Antibody variants against an Alteromonadaceae DUF2812 protein

The target is a DUF2812 domain-containing protein from Alteromonadaceae. Its binding site is mainly a helix and the loop that follows it, where nonpolar side chains lie among acidic ones and an arginine.

Target sequence: MGLLTGFKKSSLEKKFRKSDWVIIQSIPFAQFEQLIVDYVDSGWEIEDDYVRLQEDTPKWECILKKGTSILTCIWTMKAHGQVYGPSRVLNGLAEKLNMKPTTTISQPWF

The starting binder, an antibody Fv: VH: QITLKESGPTLVKPTQTLTLTCTFSGFPLDPDGDAISWIRQPPGKALEWLASIYRRGGKHYNPSLKSRLTVTKDTSKNQVVLTMTNMDPVDTATYYCARFYDYRFDYWGQGTLVTVSS VL: DIQMTQSPSSLSTSVGDRVTITCRASQDIGHFLAWYQQKPGKAPKLLIYDATTLQSGVASRFSGSGSGTDFTFTISSLQPEDVATYFCQQSLKMHPTFGQGTKLEIK

In silico complex, binder last:
Amino acid sequence: MGLLTGFKKSSLEKKFRKSDWVIIQSIPFAQFEQLIVDYVDSGWEIEDDYVRLQEDTPKWECILKKGTSILTCIWTMKAHGQVYGPSRVLNGLAEKLNMKPTTTISQPWF
Amino acid sequence: QITLKESGPTLVKPTQTLTLTCTFSGFPLDPDGDAISWIRQPPGKALEWLASIYRRGGKHYNPSLKSRLTVTKDTSKNQVVLTMTNMDPVDTATYYCARFYDYRFDYWGQGTLVTVSS
Amino acid sequence: DIQMTQSPSSLSTSVGDRVTITCRASQDIGHFLAWYQQKPGKAPKLLIYDATTLQSGVASRFSGSGSGTDFTFTISSLQPEDVATYFCQQSLKMHPTFGQGTKLEIK
């Protein structure tokens, strides 16, 4: 892990702890695409420049907002799907996906 | 079998508010992006998307018209309602409701022509 | 917004002829394009999605091709019931946009 990657990882992890945020990593493409659709279906706003995700997309990102809550959704072809934001929101998603939310980044996508 | 039908006034005066109702049936309980959308077509012109409302209440509006549009639903009646304020003669069009599925419109109502006449 | 431009705007040809209609997107939309048929006084009918995939129940004489910015819709042998206006639609964004249409007539 390079020095710049290590600084960014530590900076994000500090933000997670300070803000009561968690991350879910390594989400398979089908589940990652579906969760975006599900949040939009439930009234989360997506940015106007959003474009449809493809599995072979090298890097892709969108921001979902509802009230003051923000979810950052990131896809890379190598690391697959990542979602981070408030633990209050993402703990339920993690249970639905049968995946573990964490405050540490085990596989940096950057 | 999915069916959709638009209902509402066919004549509206300038500045009035248009209210259209889409009554639908056979809509599958599918979590993948099912929405009811409103789309209009001025005579001889391209289709223009207006708004969509998803099964769980998510709403999306054409940004150029958002201040004039409200979309709501009544799931007990299988109805979606479009409200468009401050109608103008340029809003004369056939208004359709359609199912939005996987980024395309696979089922359409017959449409209703709304004339806005000064 | 992604602008969709169709060519030609109208076309008159004979039964049995091969018909070709083009659609150009103002930016790369991958393969995310749909084609619709709209007969006079009727709602549009989805024919093709994802540029090349026929919707269920659509006749095999209809086909689509292309990717990126340039797309083609083809009727291999025109039938009398194919008189209609044909539209493309980009399906890349949640804010869909449509081509202005190509009116197809029989000579």

Residues are numbered sequentially along each chain, not by an antibody scheme. At the start, heavy CDR-H2 meets target Val40 and Asp41 on the helix, while heavy CDR-H3 and the light chain gather around target Tyr50, Val51 and Arg52 in the loop. All structures and binding effects here are computed rather than measured, so read them as predictions. Each variant adds one mutation to the current lead, the best design so far, and is compared with it.

After heavy D102F, does the antibody bind the target more or less avidly?

Result: Apparently neither; predicted binding is about the same, and the starting design remains the lead. Heavy Asp102 in CDR-H3 forms a salt bridge with target Arg52, which phenylalanine only grazes. That charge pair therefore seems dispensable here.

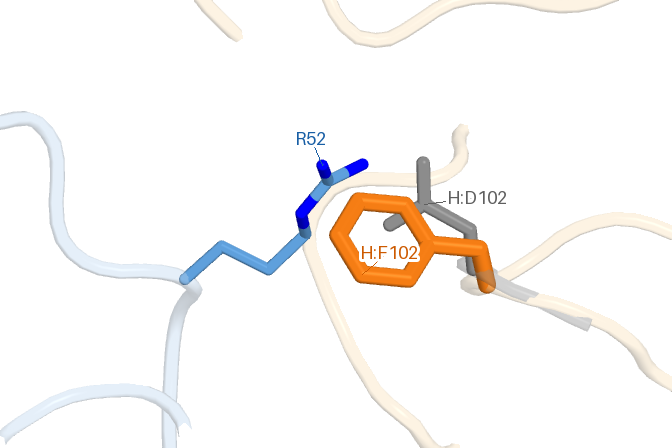
Heavy D102F beside target Arg52, with the old side chain in gray, the new one in orange and the target in blue. Dashes in these pictures mark polar contacts in a single prediction; the discussion ignores those that don't recur across predictions.

How does the light F32Q variant compare with the current lead in affinity?

Result: It is predicted to fall far short and is set aside. Light Phe32 in CDR-L1 rests against target Arg52 and Gln54, whereas the glutamine variant cannot be placed reliably on the target. The ring probably gives those long side chains a flat support that a flexible amide cannot.

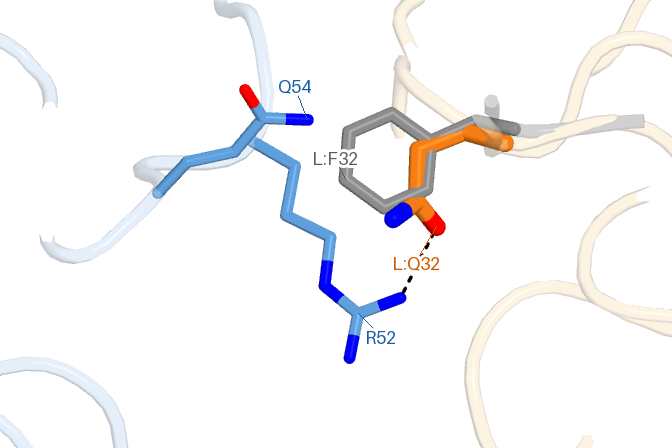
Light F32Q with target Arg52 and Gln54.

How would heavy D34T change the antibody's engagement with the target?

Result: It strengthens predicted engagement, and the variant becomes the current lead. Neither residue at this CDR-H1 position keeps a steady contact with the target, but the backbone of neighboring heavy Gly33 gains a hydrogen bond to target Asp41. The benefit looks indirect: removing a negative charge may help the loop settle against the acidic helix.

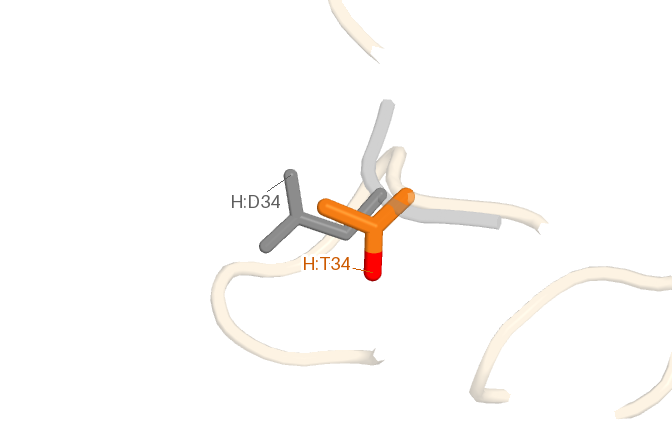
Heavy D34T, with no target residue near enough to be drawn.

Would light L92V be a step backward or forward?

Result: A step forward in predicted binding, and the mutation joins the lead. Both residues at this CDR-L3 position touch target Val51 and form a backbone-to-backbone hydrogen bond with target Arg52. Valine also nestles against that arginine, and light Lys93 gains a hydrogen bond to the backbone of target Asp48. The shorter, beta-branched side chain may steady the pairing of the two loops.

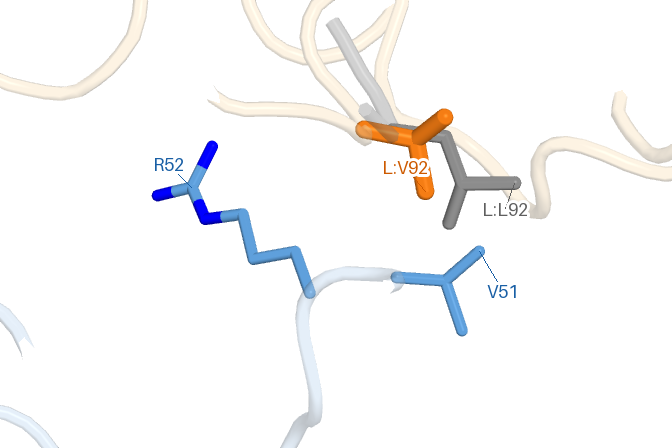
Light L92V with target Val51 and Arg52.

With heavy D32S, is binding tighter or looser?

Result: Predicted binding looks unchanged, so the lead keeps aspartate. In the current lead, heavy Asp32 of CDR-H1 sits near the like charges of target Asp38 and Asp41. Serine replaces that arrangement with a hydrogen bond to target Asp38, but heavy Arg55 loses its backbone hydrogen bond to target Asp41. The gain and loss may cancel.

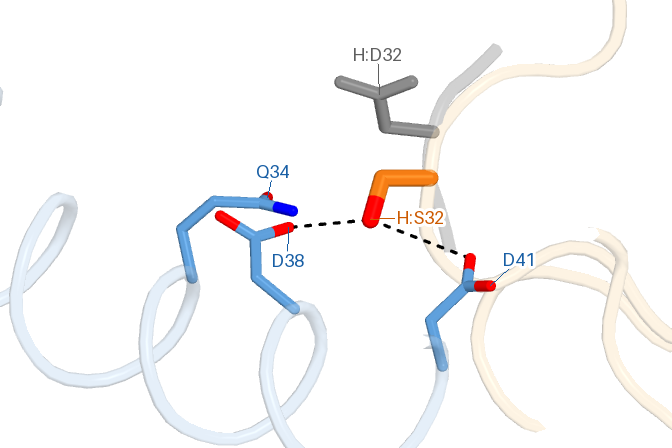
Heavy D32S with target Gln34, Asp38 and Asp41.

Where does the heavy D102Y variant stand against the current lead?

Result: It falls short in predicted affinity and is not kept. Tyrosine gives up the salt bridge to target Arg52, lies against target Glu33 and Arg52, and hydrogen bonds to the glutamate. Light Phe32 also reaches target Leu53. Phenylalanine gives up the same bridge without evident cost, though in an earlier lead, so accommodating the hydroxyl may be the difficulty. The contacts alone do not explain the decline.

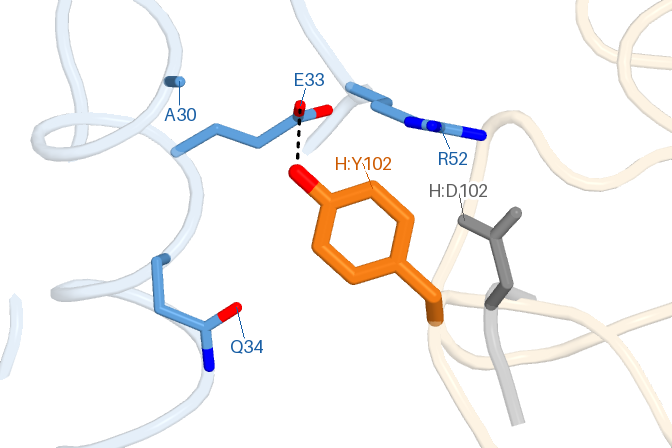
Heavy D102Y with target Ala30, Glu33, Gln34 and Arg52.

What would heavy H60T do to engagement with the target?

Result: It strengthens modeled engagement and is carried forward. Heavy His60 in CDR-H2 leans on target Val40 and hydrogen bonds to its backbone, while threonine hardly reaches it. Elsewhere, heavy Tyr103 gains contact with target Val37, and heavy Asp32 is no longer close to the like charge of target Asp38. A smaller residue may let the whole heavy chain seat better, outweighing the local loss.

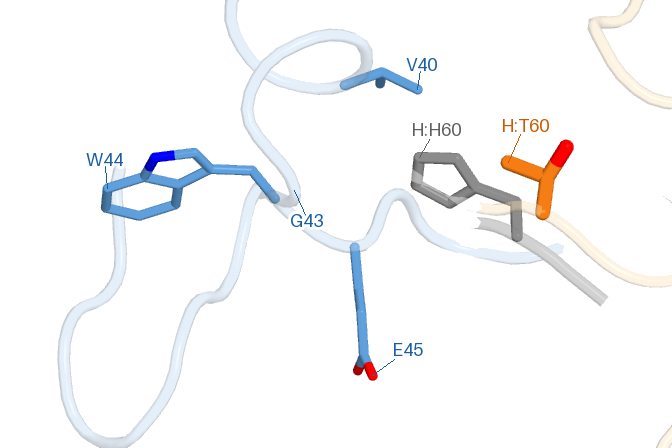
Heavy H60T with target Val40, Gly43, Trp44 and Glu45.

Would light M94L move this binder backward or forward?

Result: The prediction is more like standing still, and methionine stays. Light Met94 in CDR-L3 spans a hydrophobic patch formed by target Val37, Val40, Ile46 and Tyr50. Leucine retains only target Val40 and Tyr50, which suggests that covering this part of the patch is enough.

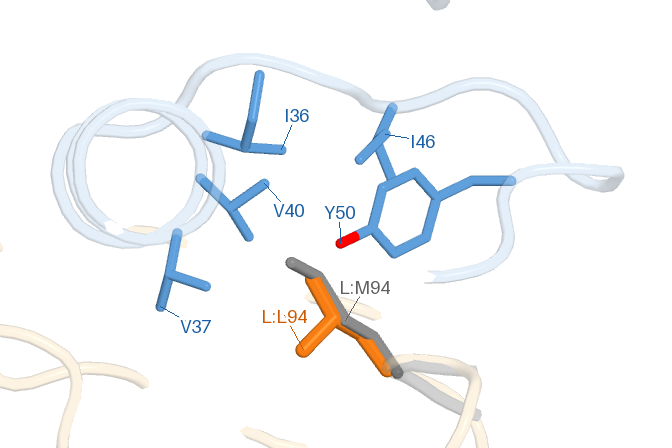
Light M94L with target Ile36, Val37, Val40, Ile46 and Tyr50.

After light D50Y, does the antibody hold the target more or less avidly?

Result: Neither, by the prediction, and the lead is unchanged. Light Asp50 in CDR-L2 forms a salt bridge with target Arg52 in the starting design but only brushes it in the current lead, as does tyrosine. New contacts from light Val92 to target Val51 and from light His95 to target Asp48 bring no clear benefit.

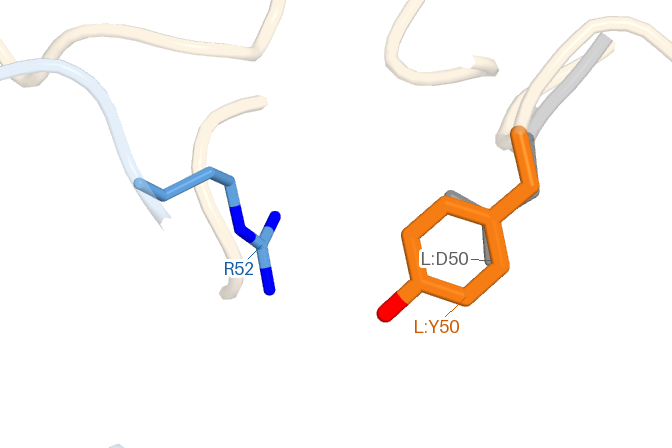
Light D50Y with target Arg52.

How does the affinity of the heavy Y103W variant compare with that of the current lead?

Result: It is predicted to fall short, so tyrosine stays. Heavy Tyr103 in CDR-H3 lies against target Val37 and Arg52 and hydrogen bonds to target Tyr50. Tryptophan touches the same residues but lacks the hydrogen bond. Light Lys93 also loses its contacts with target Asp48 and Val51, and light Met94 parts from target Val37. The larger ring may disturb the fit of the adjacent light-chain loop.

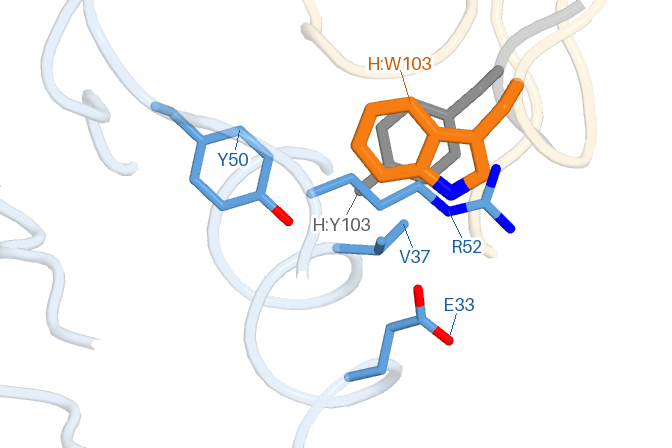
Heavy Y103W with target Glu33, Val37, Tyr50 and Arg52.

How would light S91T alter engagement with the target?

Result: It leaves computed engagement about the same and is not adopted. Light Ser91 in CDR-L3 makes only glancing contact with target Arg52, while threonine forms a hydrogen bond to it through the backbone. That bond seems to add little around an arginine that already has close partners.

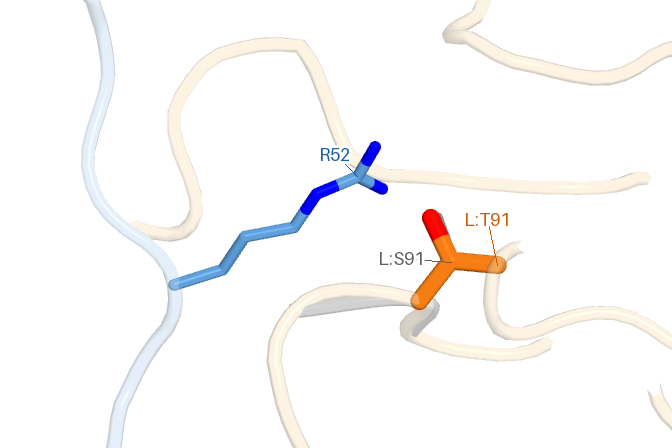
Light S91T with target Arg52.

Would heavy G58L be a step forward or backward?

Result: A large step backward in predicted binding, so glycine stays. Heavy Gly58 in CDR-H2 forms a backbone-to-backbone hydrogen bond with target Asp41, and with leucine no dependable bound arrangement emerges. Having no side chain, glycine probably allows a close approach or a backbone turn that leucine cannot match.

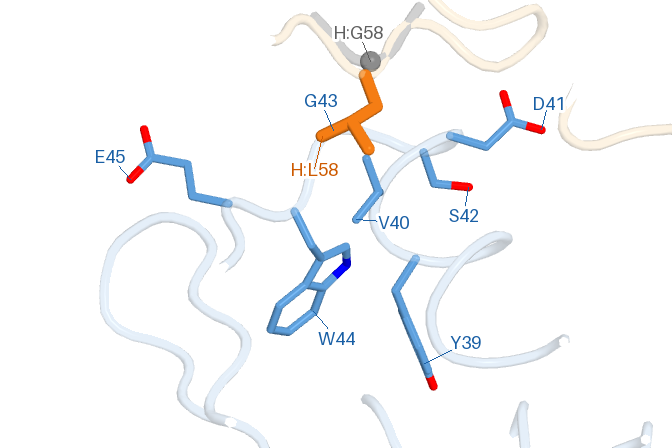
Heavy G58L laid onto the lead's pose, with target Tyr39 through Glu45.

Does heavy G57H make the antibody bind more or less avidly?

Result: Less avidly, the prediction suggests, and the variant is dropped. Both glycine and histidine at this CDR-H2 position merely skim target Asp41. Heavy Arg56 gains a hydrogen bond to target Ser42, but heavy Asp32 again comes near target Asp38. Renewed charge repulsion, or strain from replacing a flexible glycine, may outweigh the new bond.

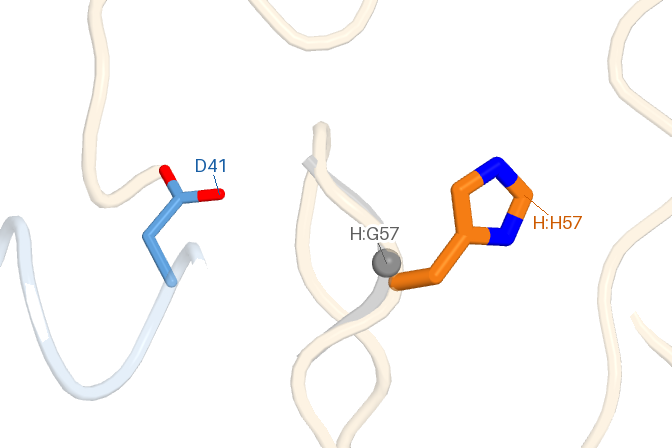
Heavy G57H with target Asp41.

How does the light V92D variant measure up to the current lead?

Result: Its predicted affinity falls far short, and it is discarded. Light Val92 sits against target Arg52 and pairs with its backbone, but the aspartate variant has no trustworthy placement on the target. Although an acid might seem a natural partner for arginine, it removes nonpolar surface and may be costly to bury here.

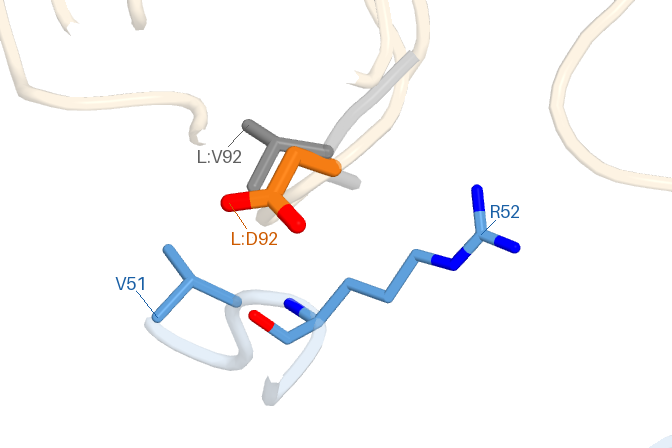
Light V92D laid onto the lead's pose, with target Val51 and Arg52.

How would light V92N change engagement with the target?

Result: It greatly weakens predicted engagement, so valine stays. Asparagine keeps the backbone hydrogen bond with target Arg52 but loses the packing against it. Heavy Tyr103 also loses contact with target Val37, as does light His31 with target Gln54. Since neutral asparagine and charged aspartate both fare poorly, this position probably needs a nonpolar side chain.

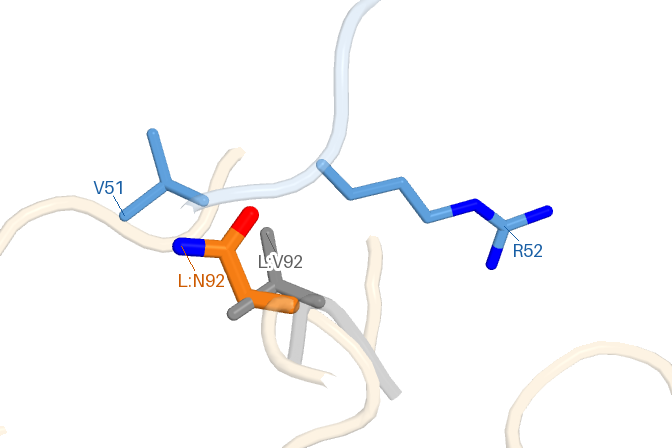
Light V92N with target Val51 and Arg52.

Would heavy Y54F set this binder back or move it ahead?

Result: Neither; predicted binding holds steady, and the lead keeps tyrosine. Either ring at this CDR-H2 position rests on target Val40 and Asp41, so the hydroxyl appears to matter little. An added contact between light Lys93 and target Asp49 makes no evident difference.

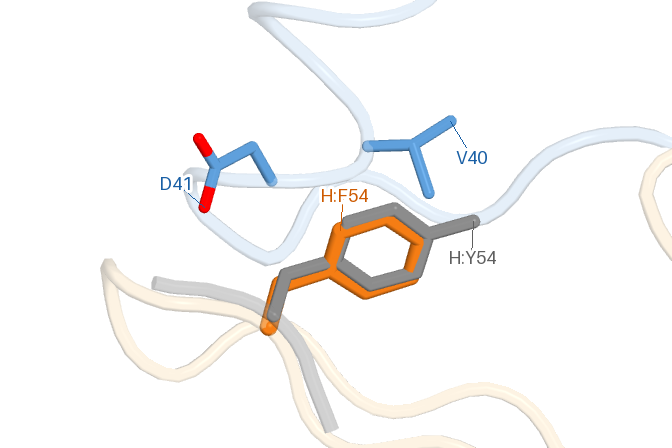
Heavy Y54F with target Val40 and Asp41.

After heavy Y103R, is the target bound more or less avidly?

Result: Far less avidly, according to the prediction, and the lead stands. Arginine forms a salt bridge with target Glu33 and still touches target Arg52, but it puts one positive charge beside another. Tyrosine's contact with target Val37 and hydrogen bond to target Tyr50 disappear, and light Met94 loses target Val40. Together with the tryptophan variant, this suggests that the position favors tyrosine's particular size and hydroxyl.

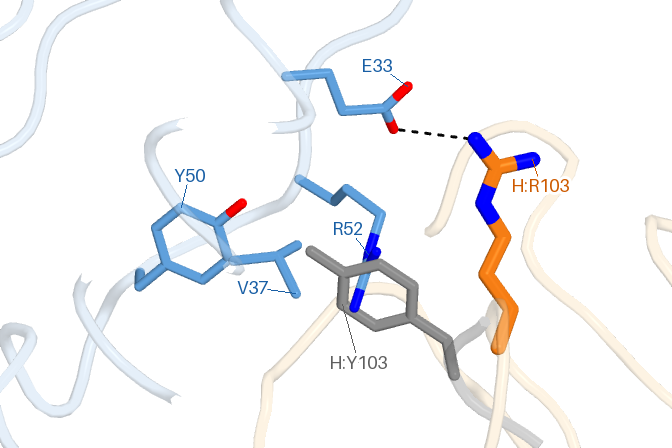
Heavy Y103R with target Glu33, Val37, Tyr50 and Arg52.

The best design overall carries heavy D34T, light L92V and heavy H60T. It is predicted to bind far better than the start, and its interface is modeled with confidence.

Final sequence: VH: QITLKESGPTLVKPTQTLTLTCTFSGFPLDPDGTAISWIRQPPGKALEWLASIYRRGGKTYNPSLKSRLTVTKDTSKNQVVLTMTNMDPVDTATYYCARFYDYRFDYWGQGTLVTVSS VL: DIQMTQSPSSLSTSVGDRVTITCRASQDIGHFLAWYQQKPGKAPKLLIYDATTLQSGVASRFSGSGSGTDFTFTISSLQPEDVATYFCQQSVKMHPTFGQGTKLEIK

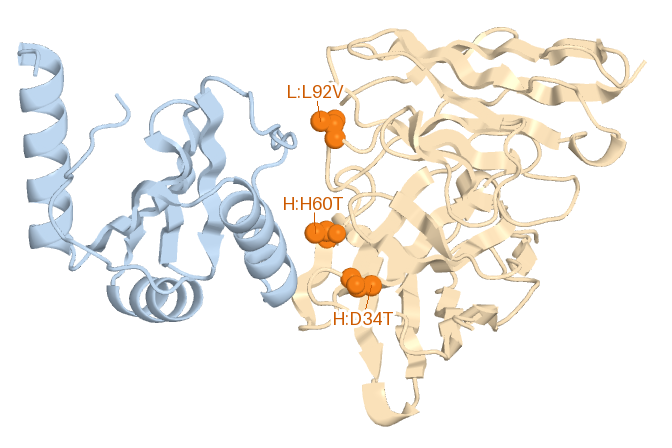
The whole final complex, with the target in pale blue, the binder in pale orange and the side chains changed from the start as orange spheres.

What does this target want from a binder? At the helix, the predictions favor a close approach by the heavy-chain backbone, with heavy Gly33, Arg55, Arg56 and Gly58 hydrogen bonding to target Asp41. They favor glycine at heavy 57 and 58, and threonine over the starting residues at heavy 34 and 60, even though those threonines make little or no contact themselves. Either tyrosine or phenylalanine serves at heavy 54, beside target Val40.

Around target Arg52, the predictions favor packing over added charge: an aromatic ring at light 32, a compact nonpolar valine at light 92, and tyrosine at heavy 103, which also hydrogen bonds to target Tyr50. Methionine or leucine at light 94 covers the neighboring hydrophobic patch. The acids at heavy 102 and light 50 appear replaceable, although no replacement tried improves on them.

The predictions argue against polar residues at light 92, glutamine at light 32, bulky replacements for the heavy CDR-H2 glycines, tryptophan or arginine at heavy 103, and tyrosine at heavy 102. A new hydrogen bond or salt bridge does not by itself improve predicted binding, so weigh each mutation by what it does to the fit of the surrounding loops as well.